# Mutating a minibinder against a DUF1840 protein

The target is a DUF1840 domain-containing protein from Betaproteobacteria.

Target sequence: MLVKFTSSTSGQIMMFAPVARQLLEIVGKDCNARGVITTEQLPDAIHRLREASADAKNPDHAEAVSPDENEDAKESVHVGLGQRAYPLIELLEWTRKEDGYVLWEASGDF

Starting binder sequence: SSKERTIKRLYRLLRRFVKWLEDNGYSHYVKEVEKEFNELIDLFKKGGARPYDIAYFLEDYREFIIKNQ

Every structure and outcome here comes from computation, not from an experiment.

## Round 1: E36V

Q: Binder Glu36, in helix 2, hydrogen-bonds to the backbone of target Met1 and lies against Met1 and Leu2. What does E36V do?

A: The predicted effect is strongly negative, and the model cannot place the binder reliably. Valine's side chain cannot form that hydrogen bond, which probably helps anchor the helix.

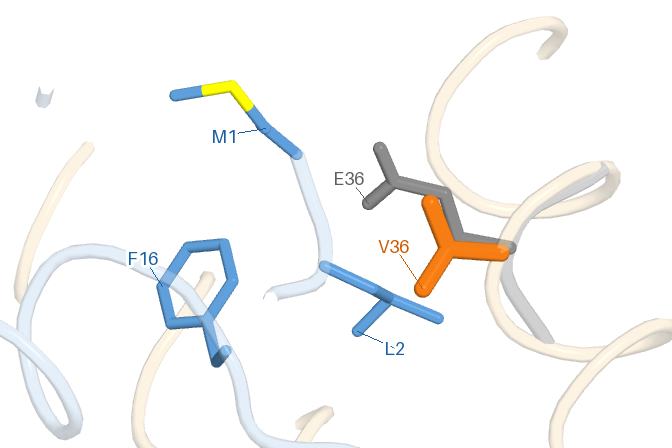
E36V overlaid on the parent pose, with the old side chain gray, the new one orange and target Met1, Leu2 and Phe16 blue. In every panel, a dashed line is a polar contact in that particular model; some don't hold up in repeat predictions, and the text doesn't count them.

## Round 2: E32I, E39D, L40I

Q: Binder Glu32 also hydrogen-bonds to the target's Met1 backbone, while binder Glu39 and Leu40 touch target Leu2. How do E32I, E39D and L40I fare?

A: By the model, this variant is much less likely to bind, and its placement is uncertain. The lost hydrogen bond or altered packing around target Leu2 could be responsible.

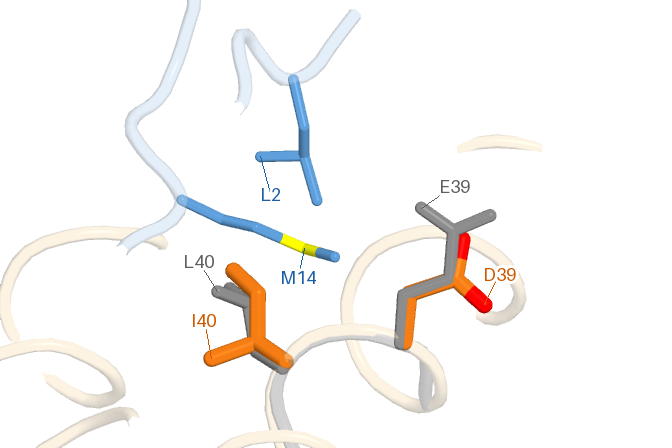
L40I and E39D on the parent pose, with target Leu2 and Met14.

## Round 3: E32L, D60F, F64M

Q: Binder Asp60 contacts target Phe16 and Val19 and forms a salt bridge with Arg84. Binder Phe64 meets target Phe16 and Pro18, and binder Glu32 bonds to target Met1. What follows from E32L, D60F and F64M?

A: The predicted effect is large and negative, with no dependable complex. Two polar anchors become hydrophobic at once, a plausible cause, though no single mutation can be blamed.

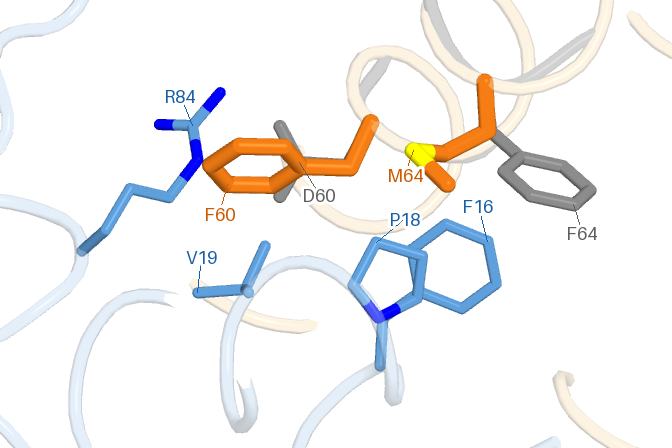
D60F and F64M on the parent pose, with target Phe16, Pro18, Val19 and Arg84.

## Round 4: E39P, Y56R

Q: Binder Glu39 touches target Leu2, and binder Tyr56 rests on target Val79, Gln83 and Arg84, hydrogen-bonding to Gln83. What about E39P with Y56R?

A: Binding is far less likely by the model, which finds no convincing arrangement. Proline may distort helix 2, and arginine could repel target Arg84.

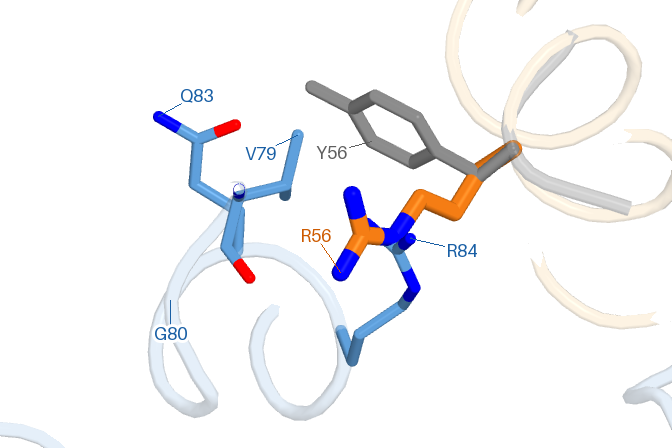
Y56R on the parent pose, with target Val79, Gly80, Gln83 and Arg84.

## Round 5: L43F

Q: Binder Leu43, in helix 2, sits against Ile13 and Met14 on a target strand. What does L43F do?

A: The predicted effect is positive, and this variant replaces the starting design as the parent sequence. Phe43 keeps both contacts and also reaches target Gln12, suggesting that the broad ring covers the strand better.

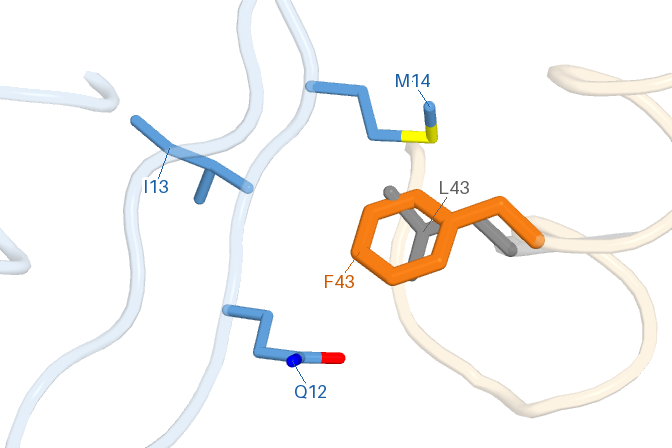
L43F with target Gln12, Ile13 and Met14.

## Round 6: E39R, I65V

Q: Binder Glu39 leans on target Leu2, while binder Ile65, in helix 3, has no consistent target contact. How do E39R and I65V fare?

A: The pair is much less likely to bind, by the model, and has no reliable pose. Reversing a charge near the target's amino terminus may hurt, though I65V could also loosen the binder's fold.

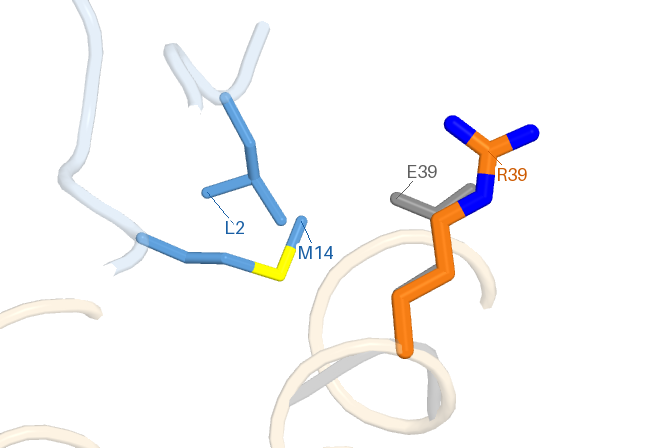
E39R on the parent pose, with target Leu2 and Met14.

## Round 7: E36V, D60E, Y61D

Q: Binder Glu36 engages target Met1 and Leu2, binder Asp60 meets target Phe16, Val19 and Arg84, and binder Tyr61 touches target Phe16. What happens with E36V, D60E and Y61D?

A: The predicted effect is strongly negative, leaving no trustworthy contacts. E36V was already damaging alone, and a charge in place of the ring beside target Phe16 may add to the harm.

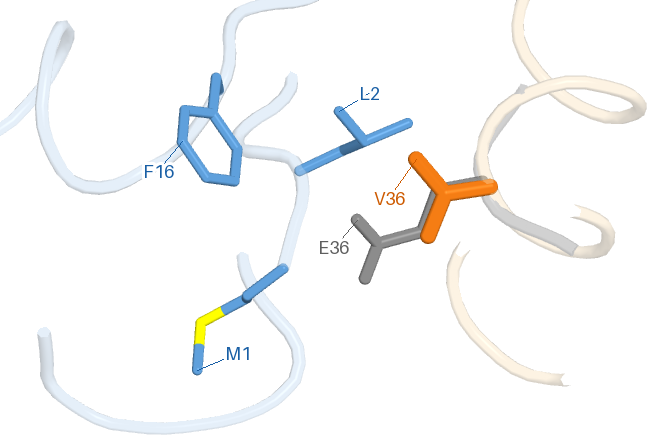
E36V on the parent pose, with target Met1, Leu2 and Phe16.

## Round 8: E39R, D53K, F64Y

Q: Binder Glu39 contacts target Leu2, binder Asp53 grazes target Pro87, and binder Phe64 covers target Phe16 and Pro18. What do E39R, D53K and F64Y bring?

A: By the model, binding becomes far less likely and the docking uncertain. E39R, shared with round 6, is a suspect, but the second charge reversal or the added hydroxyl could also matter.

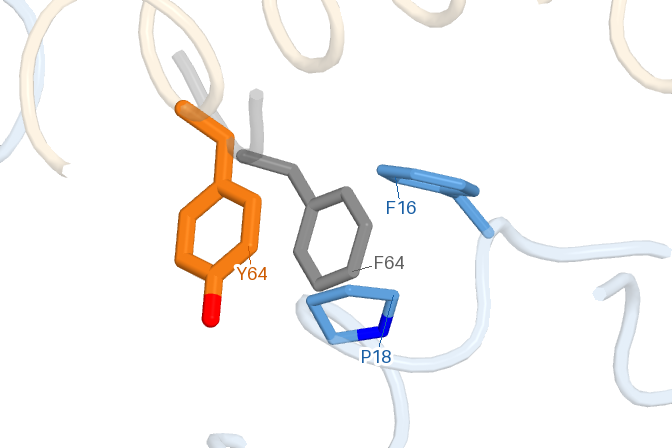
F64Y on the parent pose, with target Phe16 and Pro18.

## Round 9: L40R, F43L, F57Y

Q: Binder Leu40 touches target Leu2, binder Phe43 spans target Gln12 to Met14, and binder Phe57 meets target Leu2 and Phe16. What of L40R, F43L and F57Y?

A: Their predicted effect is sharply negative, and no credible complex emerges. F43L undoes the earlier gain, while the other mutations probably put polar groups where hydrophobic ones fit better.

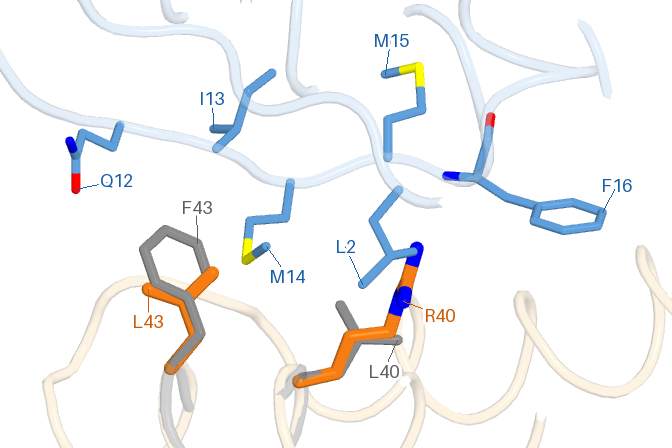
F43L and L40R on the parent pose, with target Leu2 and Gln12 through Phe16.

## Round 10: E36W, L40F, K67M

Q: Binder Glu36 bonds to target Met1 and, like binder Leu40, touches target Leu2. Binder Lys67 has no regular target partner. How do E36W, L40F and K67M fare?

A: The variant is much less likely to bind, by the model, which cannot settle on a pose. Losing the acid and crowding target Leu2 with two rings are both possible causes.

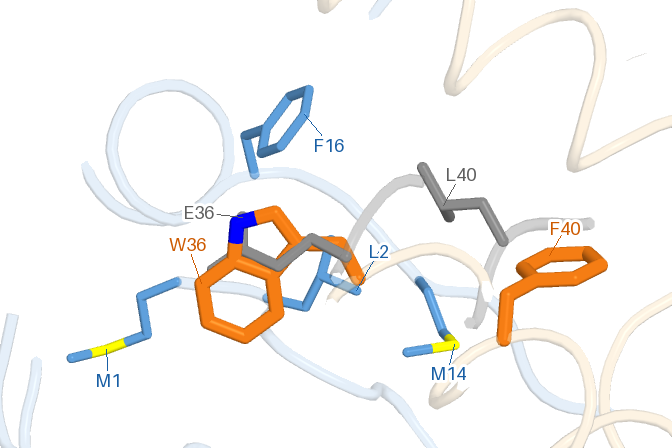
E36W and L40F with target Met1, Leu2, Met14 and Phe16.

## Round 11: L14F

Q: Binder Leu14, in helix 1, makes no lasting contact with the target. Does L14F matter?

A: The predicted effect is roughly neutral, so the parent sequence stays. The pose shifts, but Phe14 gains no steady target contact, which may explain the indifference.

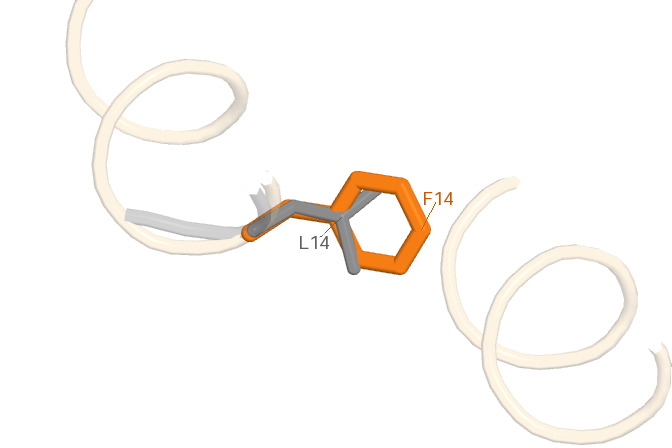
L14F with the old binder overlaid on the new pose and no target residue near enough to draw.

## Round 12: E36D, D53Q

Q: Binder Glu36 holds target Met1 and Leu2, and binder Asp53 only brushes target Pro87. What do E36D and D53Q do?

A: By the model, this design is more likely to bind, and both mutations join the parent sequence. Asp36 keeps the hydrogen bond and packing, and Gln53 still just brushes target Pro87. As the pose shifts, binder Tyr52 reaches target Ala62 and binder Asp60 stops packing against target Arg84. A shorter acid may seat the binder better, but neither mutation is tested alone.

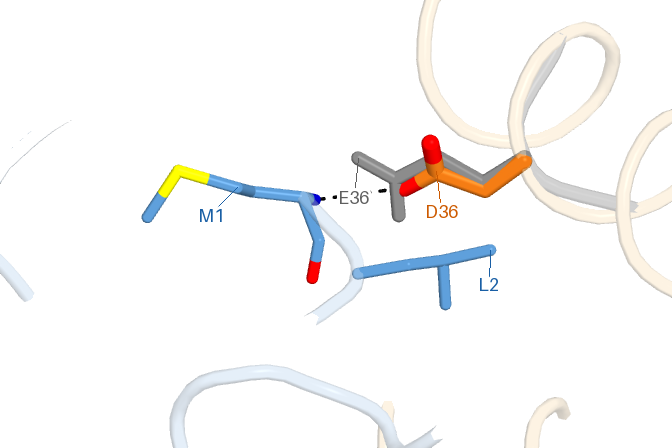
E36D with target Met1 and Leu2, the old binder overlaid on the new pose.

## Round 13: Y61F

Q: Binder Tyr61, in helix 3, lies against target Phe16. What happens when Y61F removes its hydroxyl?

A: The predicted effect is negative. Phe61 still meets target Phe16, but the pose moves: binder Leu40 gains target Met14 and binder Tyr52 loses target Ala62. The hydroxyl may help orient the binder, though the contacts do not show how.

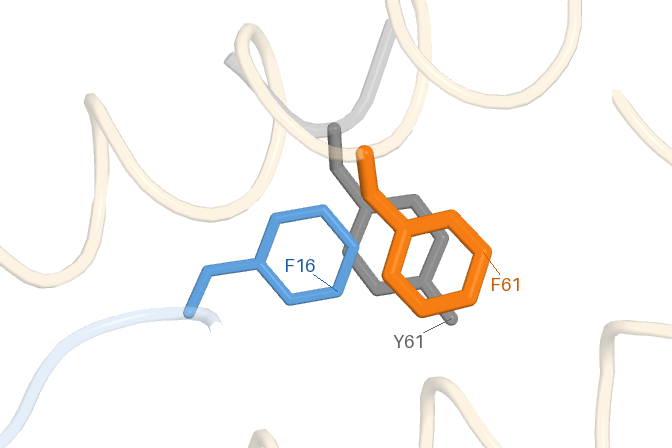
Y61F with target Phe16.

## Round 14: A49D, Y52Q, E63D

Q: Binder Ala49, in a loop, has no stable target contact. In helix 3, binder Tyr52 touches target Ala62 and binder Glu63 forms a salt bridge with target Arg84. How do A49D, Y52Q and E63D fare?

A: Together their predicted effect is positive, and all three enter the parent sequence. Asp49 skims target Ile13 and Met14, while Gln52 and Asp63 make no persistent target contact. In the shifted pose, binder Tyr56 and Asp60 pack against target Arg84, and binder Glu59 gains a salt bridge to it. This regrouping probably outweighs the lost contacts.

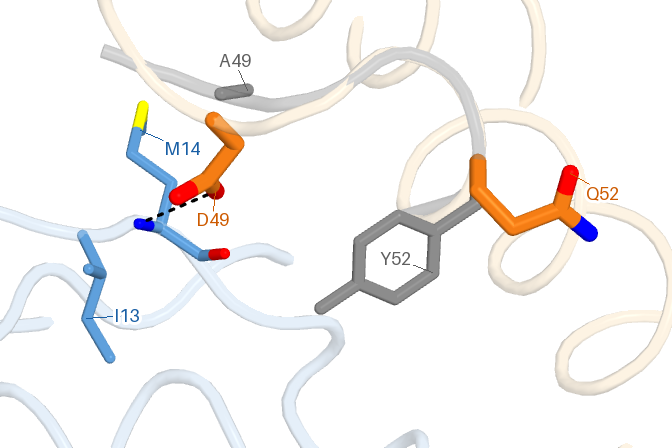
Y52Q and A49D with target Ile13 and Met14, the old binder overlaid on the new pose.

## Round 15: F44R

Q: Binder Phe44, in helix 2, has no sustained contact with the target. What does F44R do?

A: It makes binding far less likely, by the model. The pose shifts, but Arg44 has no steady target partner either, so direct contacts do not explain the loss. The ring may support the binder's own fold.

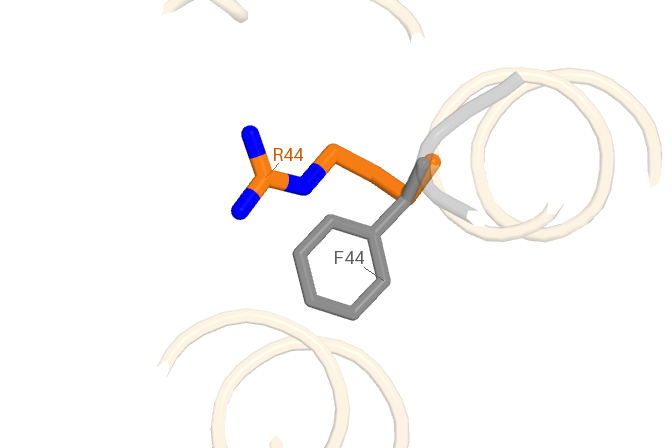
F44R, with no target residue close enough to show.

## Round 16: D36M, E39I, E59W

Q: Binder Asp36 bonds to target Met1 and touches Leu2, binder Glu39 meets target Leu2 and Met14, and binder Glu59 pairs with target Arg84. What follows from D36M, E39I and E59W?

A: The predicted effect is strongly negative. Met36 touches target Met1, Leu2 and Phe16 without the hydrogen bond, Ile39 keeps the same neighbours, and Trp59 trades the salt bridge for contact with target Val79. Binder Glu32 also loses its bond to target Met1, and binder Phe57 leaves target Leu2. Hydrophobic contact apparently cannot replace these polar links.

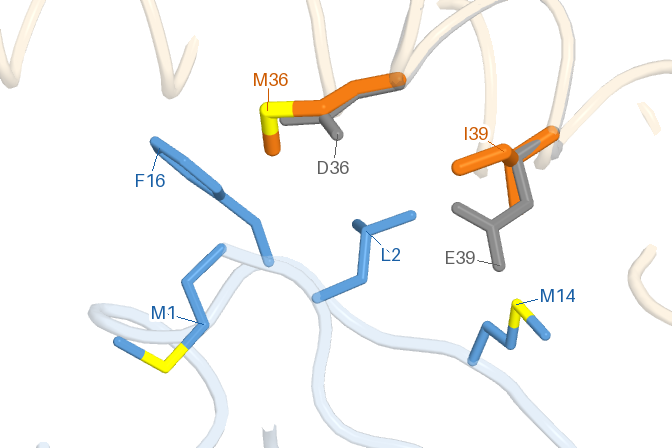
D36M and E39I with target Met1, Leu2, Met14 and Phe16, the old binder overlaid on the new pose.

## The resulting design: E36D, L43F, A49D, Y52Q, D53Q, E63D

The best design comes from round 14 and, by the model, is far more likely to bind than the starting one.

Final binder sequence: SSKERTIKRLYRLLRRFVKWLEDNGYSHYVKEVEKDFNELIDFFKKGGDRPQQIAYFLEDYRDFIIKNQ

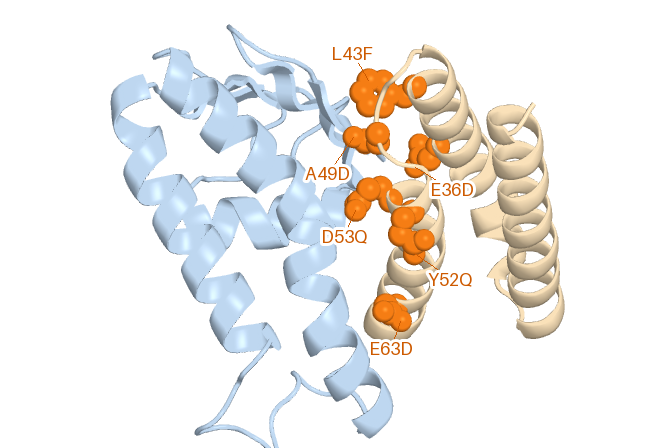
The whole final complex, with the target pale blue, the binder pale orange and side chains that differ from the start as orange spheres.

## What the predictions favor

In binder helix 2, the predictions favor acids at 32 and 36 that hydrogen-bond to the target's Met1 backbone. Binder Glu39 and Leu40 cover target Leu2, and phenylalanine at 43, the only gain isolated to one mutation, lies along target Gln12 to Met14.

In helix 3, the favored design surrounds target Phe16 with the aromatic binder residues Phe57, Tyr61 and Phe64, and holds target Arg84 with binder Tyr56 and acids at 59 and 60. Binder Gln53 hydrogen-bonds to the target's Gln83 backbone, and binder Arg50, in the preceding loop, forms a salt bridge with target Glu90.

Single mutations argue against valine at binder position 36, arginine at 44 and removing the Tyr61 hydroxyl. Combined mutations warn, less conclusively, against hydrophobic replacements for the interface acids, proline or arginine at 39, and new charges at 40, 56 or 61.